# Fitting a minibinder to a DUF190 protein

A protein surface that mixes aromatic rings with charged side chains poses an awkward chemical problem. A binder has to cover the greasy parts without stranding the charges, which give up water reluctantly unless offered a partner. The target here, a DUF190 domain-containing protein from Cyanophyceae, presented just such a surface.

Target sequence: MAAWKQLTIYIGKSDRWYGQPLYTALVGLARKRGIVGATVTQAITGFGKQTSCQTCELWELSSDIPIVVTMIDREDALDEILPYIKEMVRDGLVTLQNVEVMHHAPLPSGYRKFN

Starting 81-residue minibinder: GLEEKRRRVFENLEAYESDDKGVRVAAFKGLVAIVDSLIESGEASEEELEILDKILGAILKGDREKFRALAREYREFVARQ

Predicted complex (target, then binder):
Amino acid sequence: MAAWKQLTIYIGKSDRWYGQPLYTALVGLARKRGIVGATVTQAITGFGKQTSCQTCELWELSSDIPIVVTMIDREDALDEILPYIKEMVRDGLVTLQNVEVMHHAPLPSGYRKFN
Amino acid sequence: GLEEKRRRVFENLEAYESDDKGVRVAAFKGLVAIVDSLIESGEASEEELEILDKILGAILKGDREKFRALAREYREFVARQ
Repeated sequence: MAAWKQLTIYIGKSDRWYGQPLYTALVGLARKRGIVGATVTQAITGFGKQTSCQTCELWELSSDIPIVVTMIDREDALDEILPYIKEMVRDGLVTLQNVEVMHHAPLPSGYRKFN
Repeated sequence: GLEEKRRRVFENLEAYESDDKGVRVAAFKGLVAIVDSLIESGEASEEELEILDKILGAILKGDREKFRALAREYREFVARQ
């Protein structure tokens, strides 16, 4: 059986990939490379790392809102894009964990293969 | 300088055609480093940076045909300079 993994990417909302938000670029990568799914979650609050503090206020240790990007697919599919993700995520955390997929309906609506 | 950075872009564009995934990833990393350098220095025009950004996008999407077309466009752009 092929192993399924969850790739989890912890970044800031203000992180950028050139002219676009980093979270947008990561979702775009996943979609174009045929990754089964990608979800962006915006945290209400959090801590763990600092961005540039030149504009930080006293109670905001960072002006950046935490963003979590989650991708779930087979290990070989995630391994294909992981080196690019690592280059894109210059200041953040990327984790990989095992998951057991209990339900997945990948076929387009109305499609049925017959023999 | 700009000419040296353009030469390094050409080297990485050629390397990305490799059948070896490790070589292709290294080429991608090299291209990113050069684009970052060009942005920081201000040496490249908006047109040059736009072509390079599209090349990086084609790599990320895994679109080999678009990569080749854009690489050709970049070589032609540099030739006109």

The site combined a tryptophan and two tyrosines with a leucine, a methionine and several acidic and basic residues. The binder faced it with its second and third helices. Each mutant carried one replacement and was compared with the reference, meaning the best design up to that point.

All structures and outcomes here were model predictions, and experiments might tell a different story.

## Gly57 to Tyr

Compared with the reference, the binder carrying Gly57 to Tyr showed a large predicted loss of affinity. Gly57, in the binder's third helix, had no steady contact with the target, and the mutant could not be placed with confidence. A bulky ring may have been hard to accommodate, but no contacts were available to confirm that.

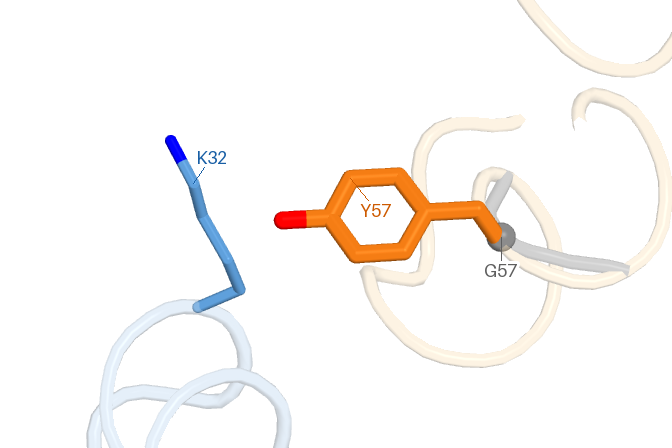
Gly57 to Tyr laid onto the earlier pose with target Lys32, showing the old residue in gray, the new in orange and the target in blue. Only one of the repeated predictions is pictured each time, with dashes for its possible hydrogen bonds; only those that persist from model to model count as bonds in the text.

## Val32 to Lys

The Val32 to Lys mutant was expected to bind far more weakly than the reference. Val32, in the second helix, rested against the target's Trp17 and Glu87. Lysine kept those contacts but brought its positive charge close to the target's Arg90. Repulsion probably contributed, as may the cost of putting a charge beside a greasy ring.

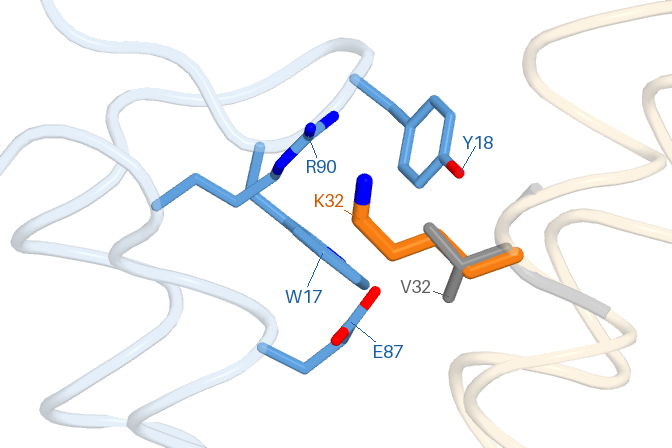
Val32 to Lys with target Trp17, Tyr18, Glu87 and Arg90.

## Lys21 to Leu

Against the reference, Lys21 to Leu bound worse in the model. This second-helix lysine had formed a salt bridge with the target's Glu80 and a hydrogen bond to the backbone of its Asp79. Leucine could make neither, and only grazed those residues and the target's Tyr84. A hydrocarbon side chain apparently had little to offer this acidic corner.

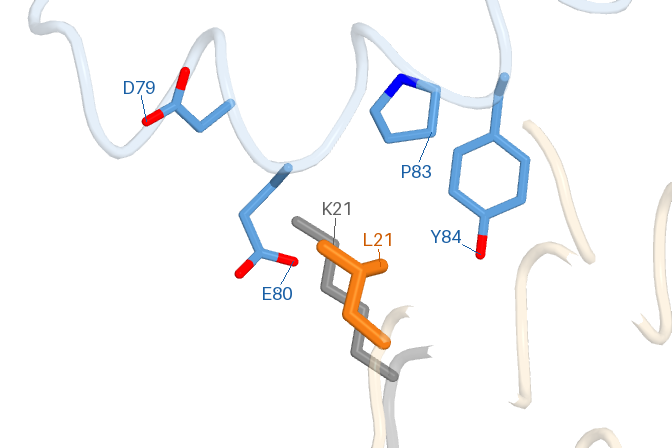
Lys21 to Leu with target Asp79, Glu80, Pro83 and Tyr84.

## Ile59 to Gln

Ile59 to Gln made a much weaker predicted binder than the reference. From the third helix, Ile59 had leaned on the target's Tyr84 while its backbone hydrogen-bonded to the target's Arg33. The mutant had no reliable bound arrangement. Since glutamine offers the same backbone groups, the likelier problem was trading a branched, nonpolar side chain for a polar amide next to the ring.

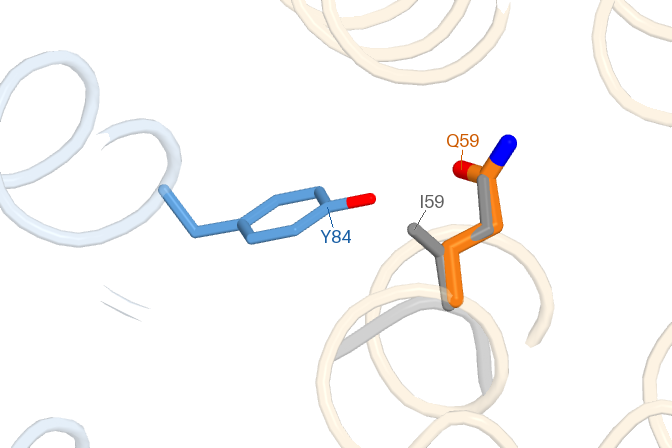
Ile59 to Gln laid onto the earlier pose, with target Tyr84.

## Lys29 to Arg

With Lys29 to Arg, the binder gained predicted affinity over the reference. The lysine, in the second helix, had lain against the target's Glu87 without forming a salt bridge. Arginine kept the contact and added the bridge, plausibly because its longer reach and broad guanidinium group suited the carboxylate. This mutant became the reference.

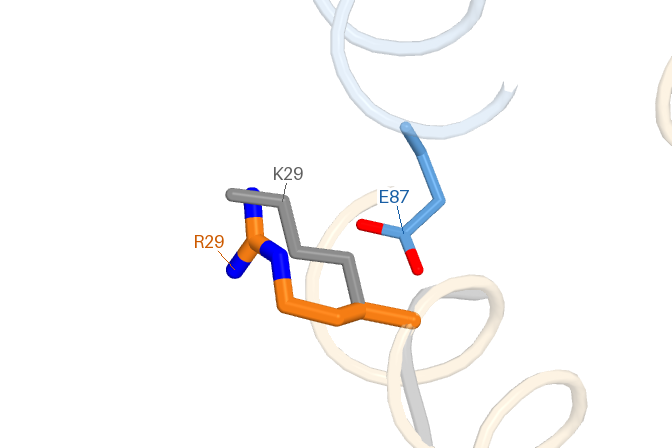
Lys29 to Arg with target Glu87.

## Gly57 to Tyr, alongside Arg29

On this new background, Gly57 to Tyr was expected to give weaker binding than the reference. This time the tyrosine could be placed, and it just brushed the target's Gln20, where glycine had made no lasting contact. The ring thus added bulk for almost no new interface, although the contacts did not explain the loss itself.

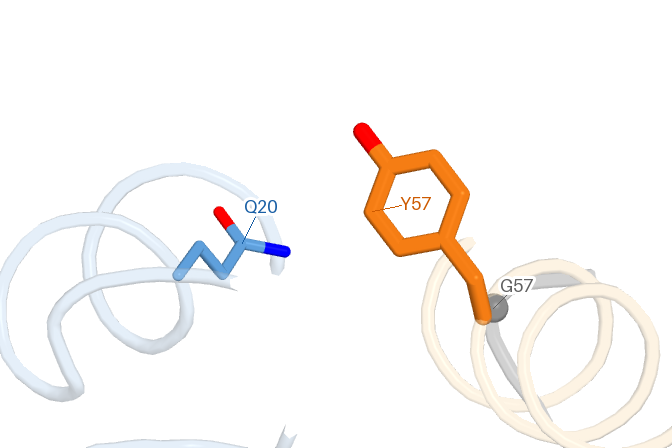
Gly57 to Tyr with target Gln20.

## Gly62 to Asp

Gly62 to Asp was predicted to bind about as well as the reference. Gly62, in a binder loop, only skimmed the target's Arg33. Aspartate made fuller contact, though no salt bridge, and elsewhere the binder's Val32 gained a backbone hydrogen bond to the target's Tyr18. Neither brought a detectable benefit, so glycine stayed.

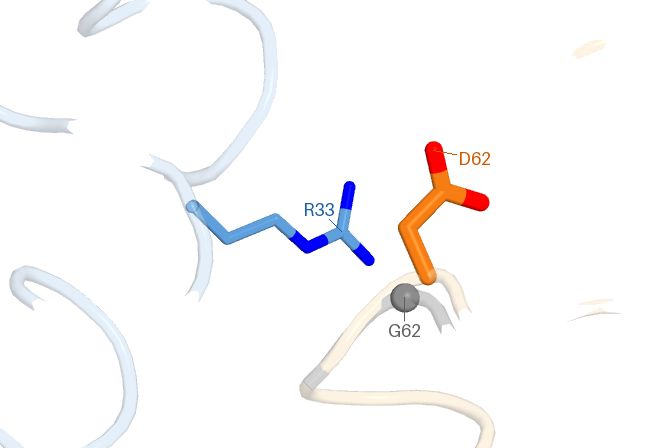
Gly62 to Asp with target Arg33.

## Ile39 to Gly

Ile39 to Gly was a weaker binder than the reference in the model. Ile39, on the second helix, had sat against the target's Tyr18, and removing its side chain removed that contact. Lost nonpolar cover for the ring was the simplest explanation, though glycine's flexibility may also have loosened the helix.

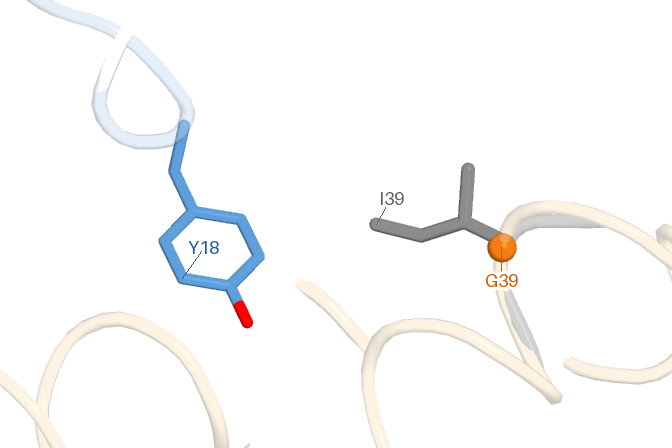
Ile39 to Gly with target Tyr18.

## Lys21 to Arg

The binder carrying Lys21 to Arg showed essentially no change in predicted affinity. Arginine preserved the contact and salt bridge with the target's Glu80, but not the hydrogen bond to the backbone of its Asp79. Together with the leucine result, this suggested that positive charge mattered more here than that particular bond. Lysine was retained.

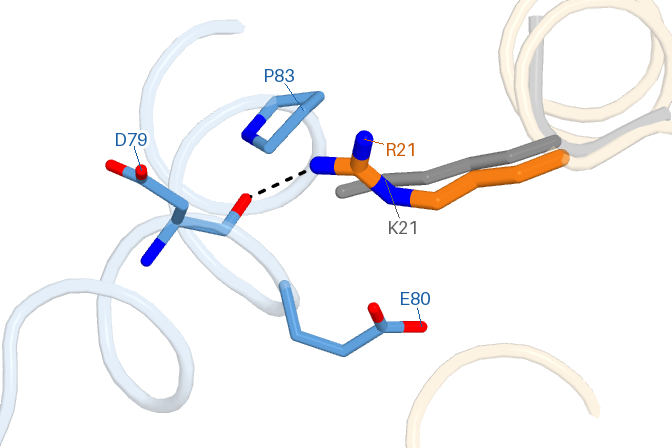
Lys21 to Arg with target Asp79, Glu80 and Pro83.

## Leu60 to Arg

Much weaker binding than the reference was expected for the Leu60 to Arg mutant. Leu60, in the third helix, had nestled among the target's Trp17, Leu29, Tyr84 and Met88, with a backbone hydrogen bond to its Arg33. With arginine, the model found no convincing way to seat the binder. A long, charged side chain was presumably a poor fit for so greasy a hollow.

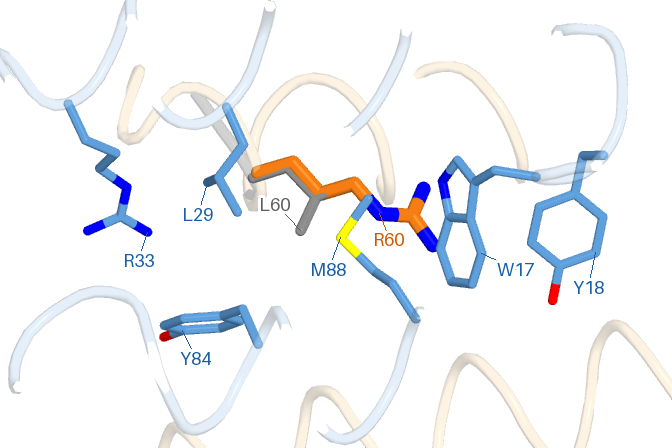
Leu60 to Arg laid onto the earlier pose, with target Trp17, Tyr18, Leu29, Arg33, Tyr84 and Met88.

## Gly62 to Gln

Gly62 to Gln bound about as well as the reference in the model. Like aspartate, glutamine turned a glancing touch on the target's Arg33 into a fuller contact. That an acid and a neutral amide fared alike suggested this loop position contributed little, and it remained glycine.

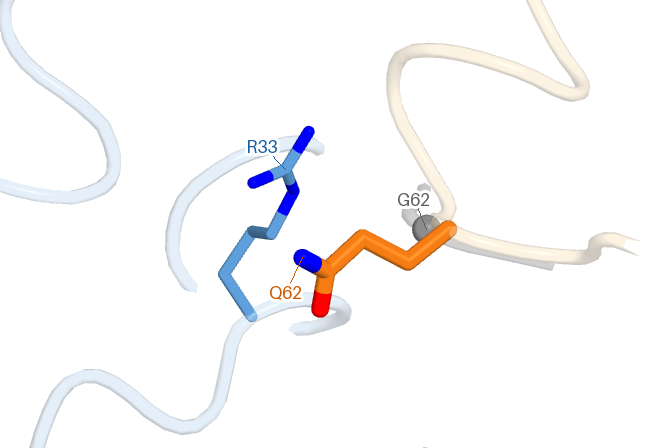
Gly62 to Gln with target Arg33.

## Lys61 to Arg

Lys61 to Arg made an about equally effective predicted binder. Lys61, in the third helix, lay along the target's Lys32, and arginine did the same. Exchanging one long, positive side chain for another left the local chemistry much as it was, and the reference stood.

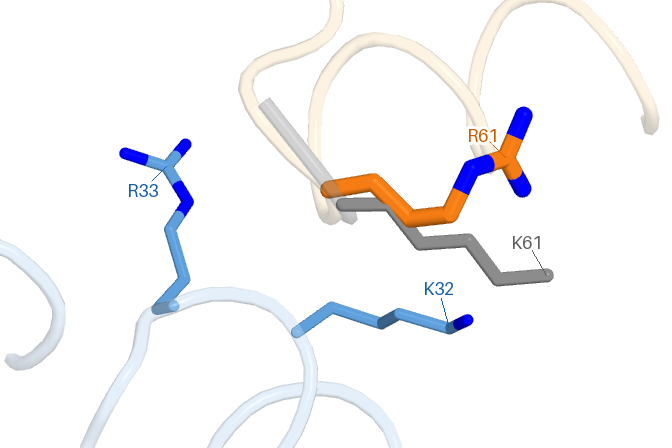
Lys61 to Arg with target Lys32 and Arg33.

## Phe28 to Leu

Relative to the reference, Phe28 to Leu brought a large drop in computed affinity. From the second helix, Phe28 had spanned the target's Trp17, Tyr84 and Glu87. Leucine still met the last two but lost the tryptophan. Being hydrophobic was apparently not enough, and the ring's size or flat face was probably needed to bridge the target's aromatics.

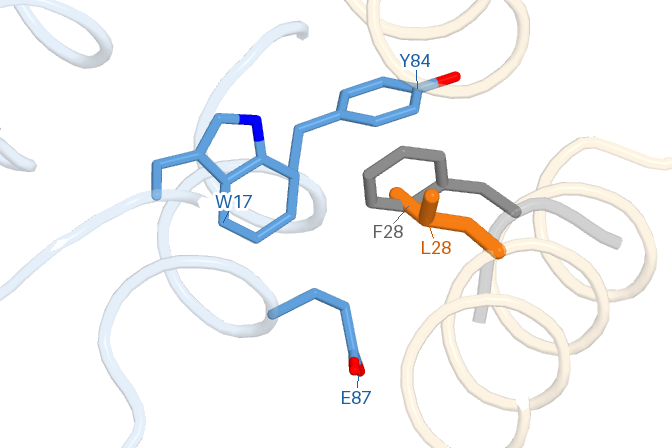
Phe28 to Leu with target Trp17, Tyr84 and Glu87.

## Asp36 to Trp

The Asp36 to Trp mutant was expected to bind far more weakly than the reference. Asp36, in the second helix, had hydrogen-bonded to the target's Tyr18 and formed a salt bridge with its Arg90. The mutant's position on the target was left uncertain. Tryptophan discarded the carboxylate and added considerable bulk, and either could have been responsible.

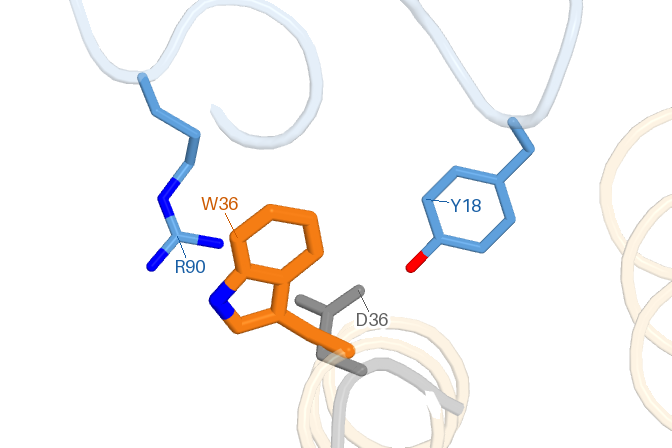
Asp36 to Trp with target Tyr18 and Arg90.

## Lys61 to Phe

Lys61 to Phe was predicted to bind better than the reference. Phenylalanine kept the contact with the target's Lys32 and also reached the target's Leu29, which the binder's Leu60 no longer touched. The ring likely offered a good nonpolar surface to both target side chains, while removing a positive charge from a basic neighborhood, which arginine had not done. This mutant, still carrying Arg29, became the reference.

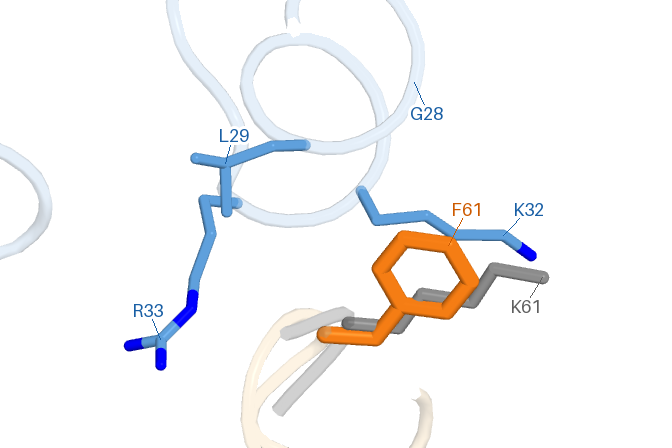
Lys61 to Phe with target Gly28, Leu29, Lys32 and Arg33.

## Gly62 to Asp, alongside Phe61

Next to Phe61, Gly62 to Asp left predicted affinity about level with the reference. Aspartate again settled against the target's Arg33 more fully than glycine, and the binder's Leu60 regained its contact with the target's Leu29. As before, added contact did not translate into an advantage, and the replacement was not kept.

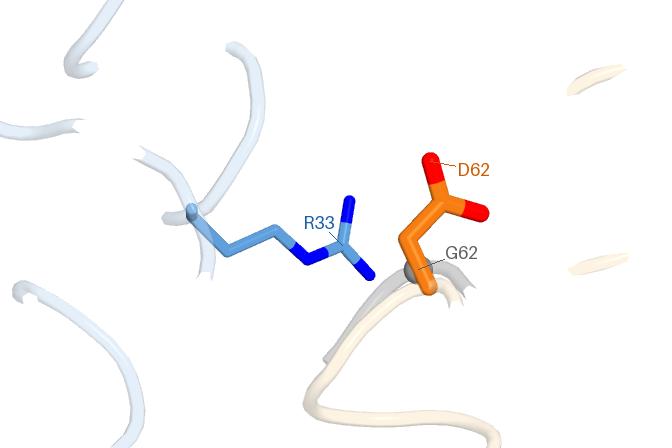
Gly62 to Asp with target Arg33.

## The resulting design

The best design carried Lys29 to Arg and Lys61 to Phe. Its interface was modelled with confidence, and its predicted binding was far better than that of the starting design.

Final sequence: GLEEKRRRVFENLEAYESDDKGVRVAAFRGLVAIVDSLIESGEASEEELEILDKILGAILFGDREKFRALAREYREFVARQ

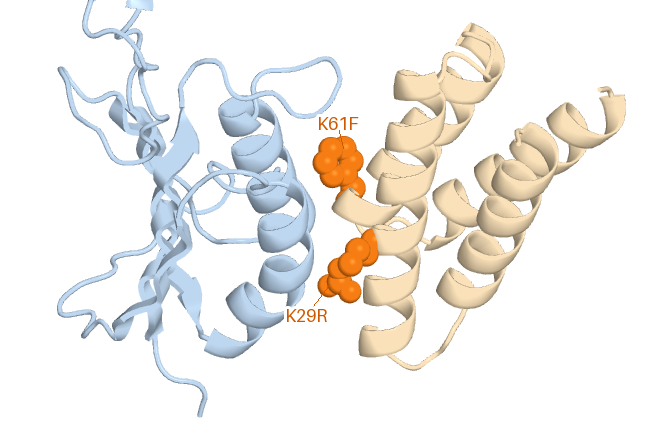
The final complex, with the target in pale blue, the binder in pale orange and the side chains that differ from the start as orange spheres.

## What this target wants

The predictions favored a nonpolar center on the binder: an aromatic ring at 28 spanning the target's Trp17 and Tyr84, aliphatic side chains at 32, 59 and 60, and isoleucine at 39 against the target's Tyr18. Phenylalanine at 61 extended this surface to the target's Leu29 and Lys32.

Around that center, they favored matched charges. Binder position 21 took lysine or arginine for the target's Glu80, position 29 did better with arginine for its Glu87, and Asp36 served its Tyr18 and Arg90. Binder position 62 was indifferent among the residues tried.

The model disfavored putting charged or polar side chains into the center, shrinking the binder's Phe28 or Ile39, trading its Lys21 or Asp36 for hydrophobic residues, and installing tyrosine at 57.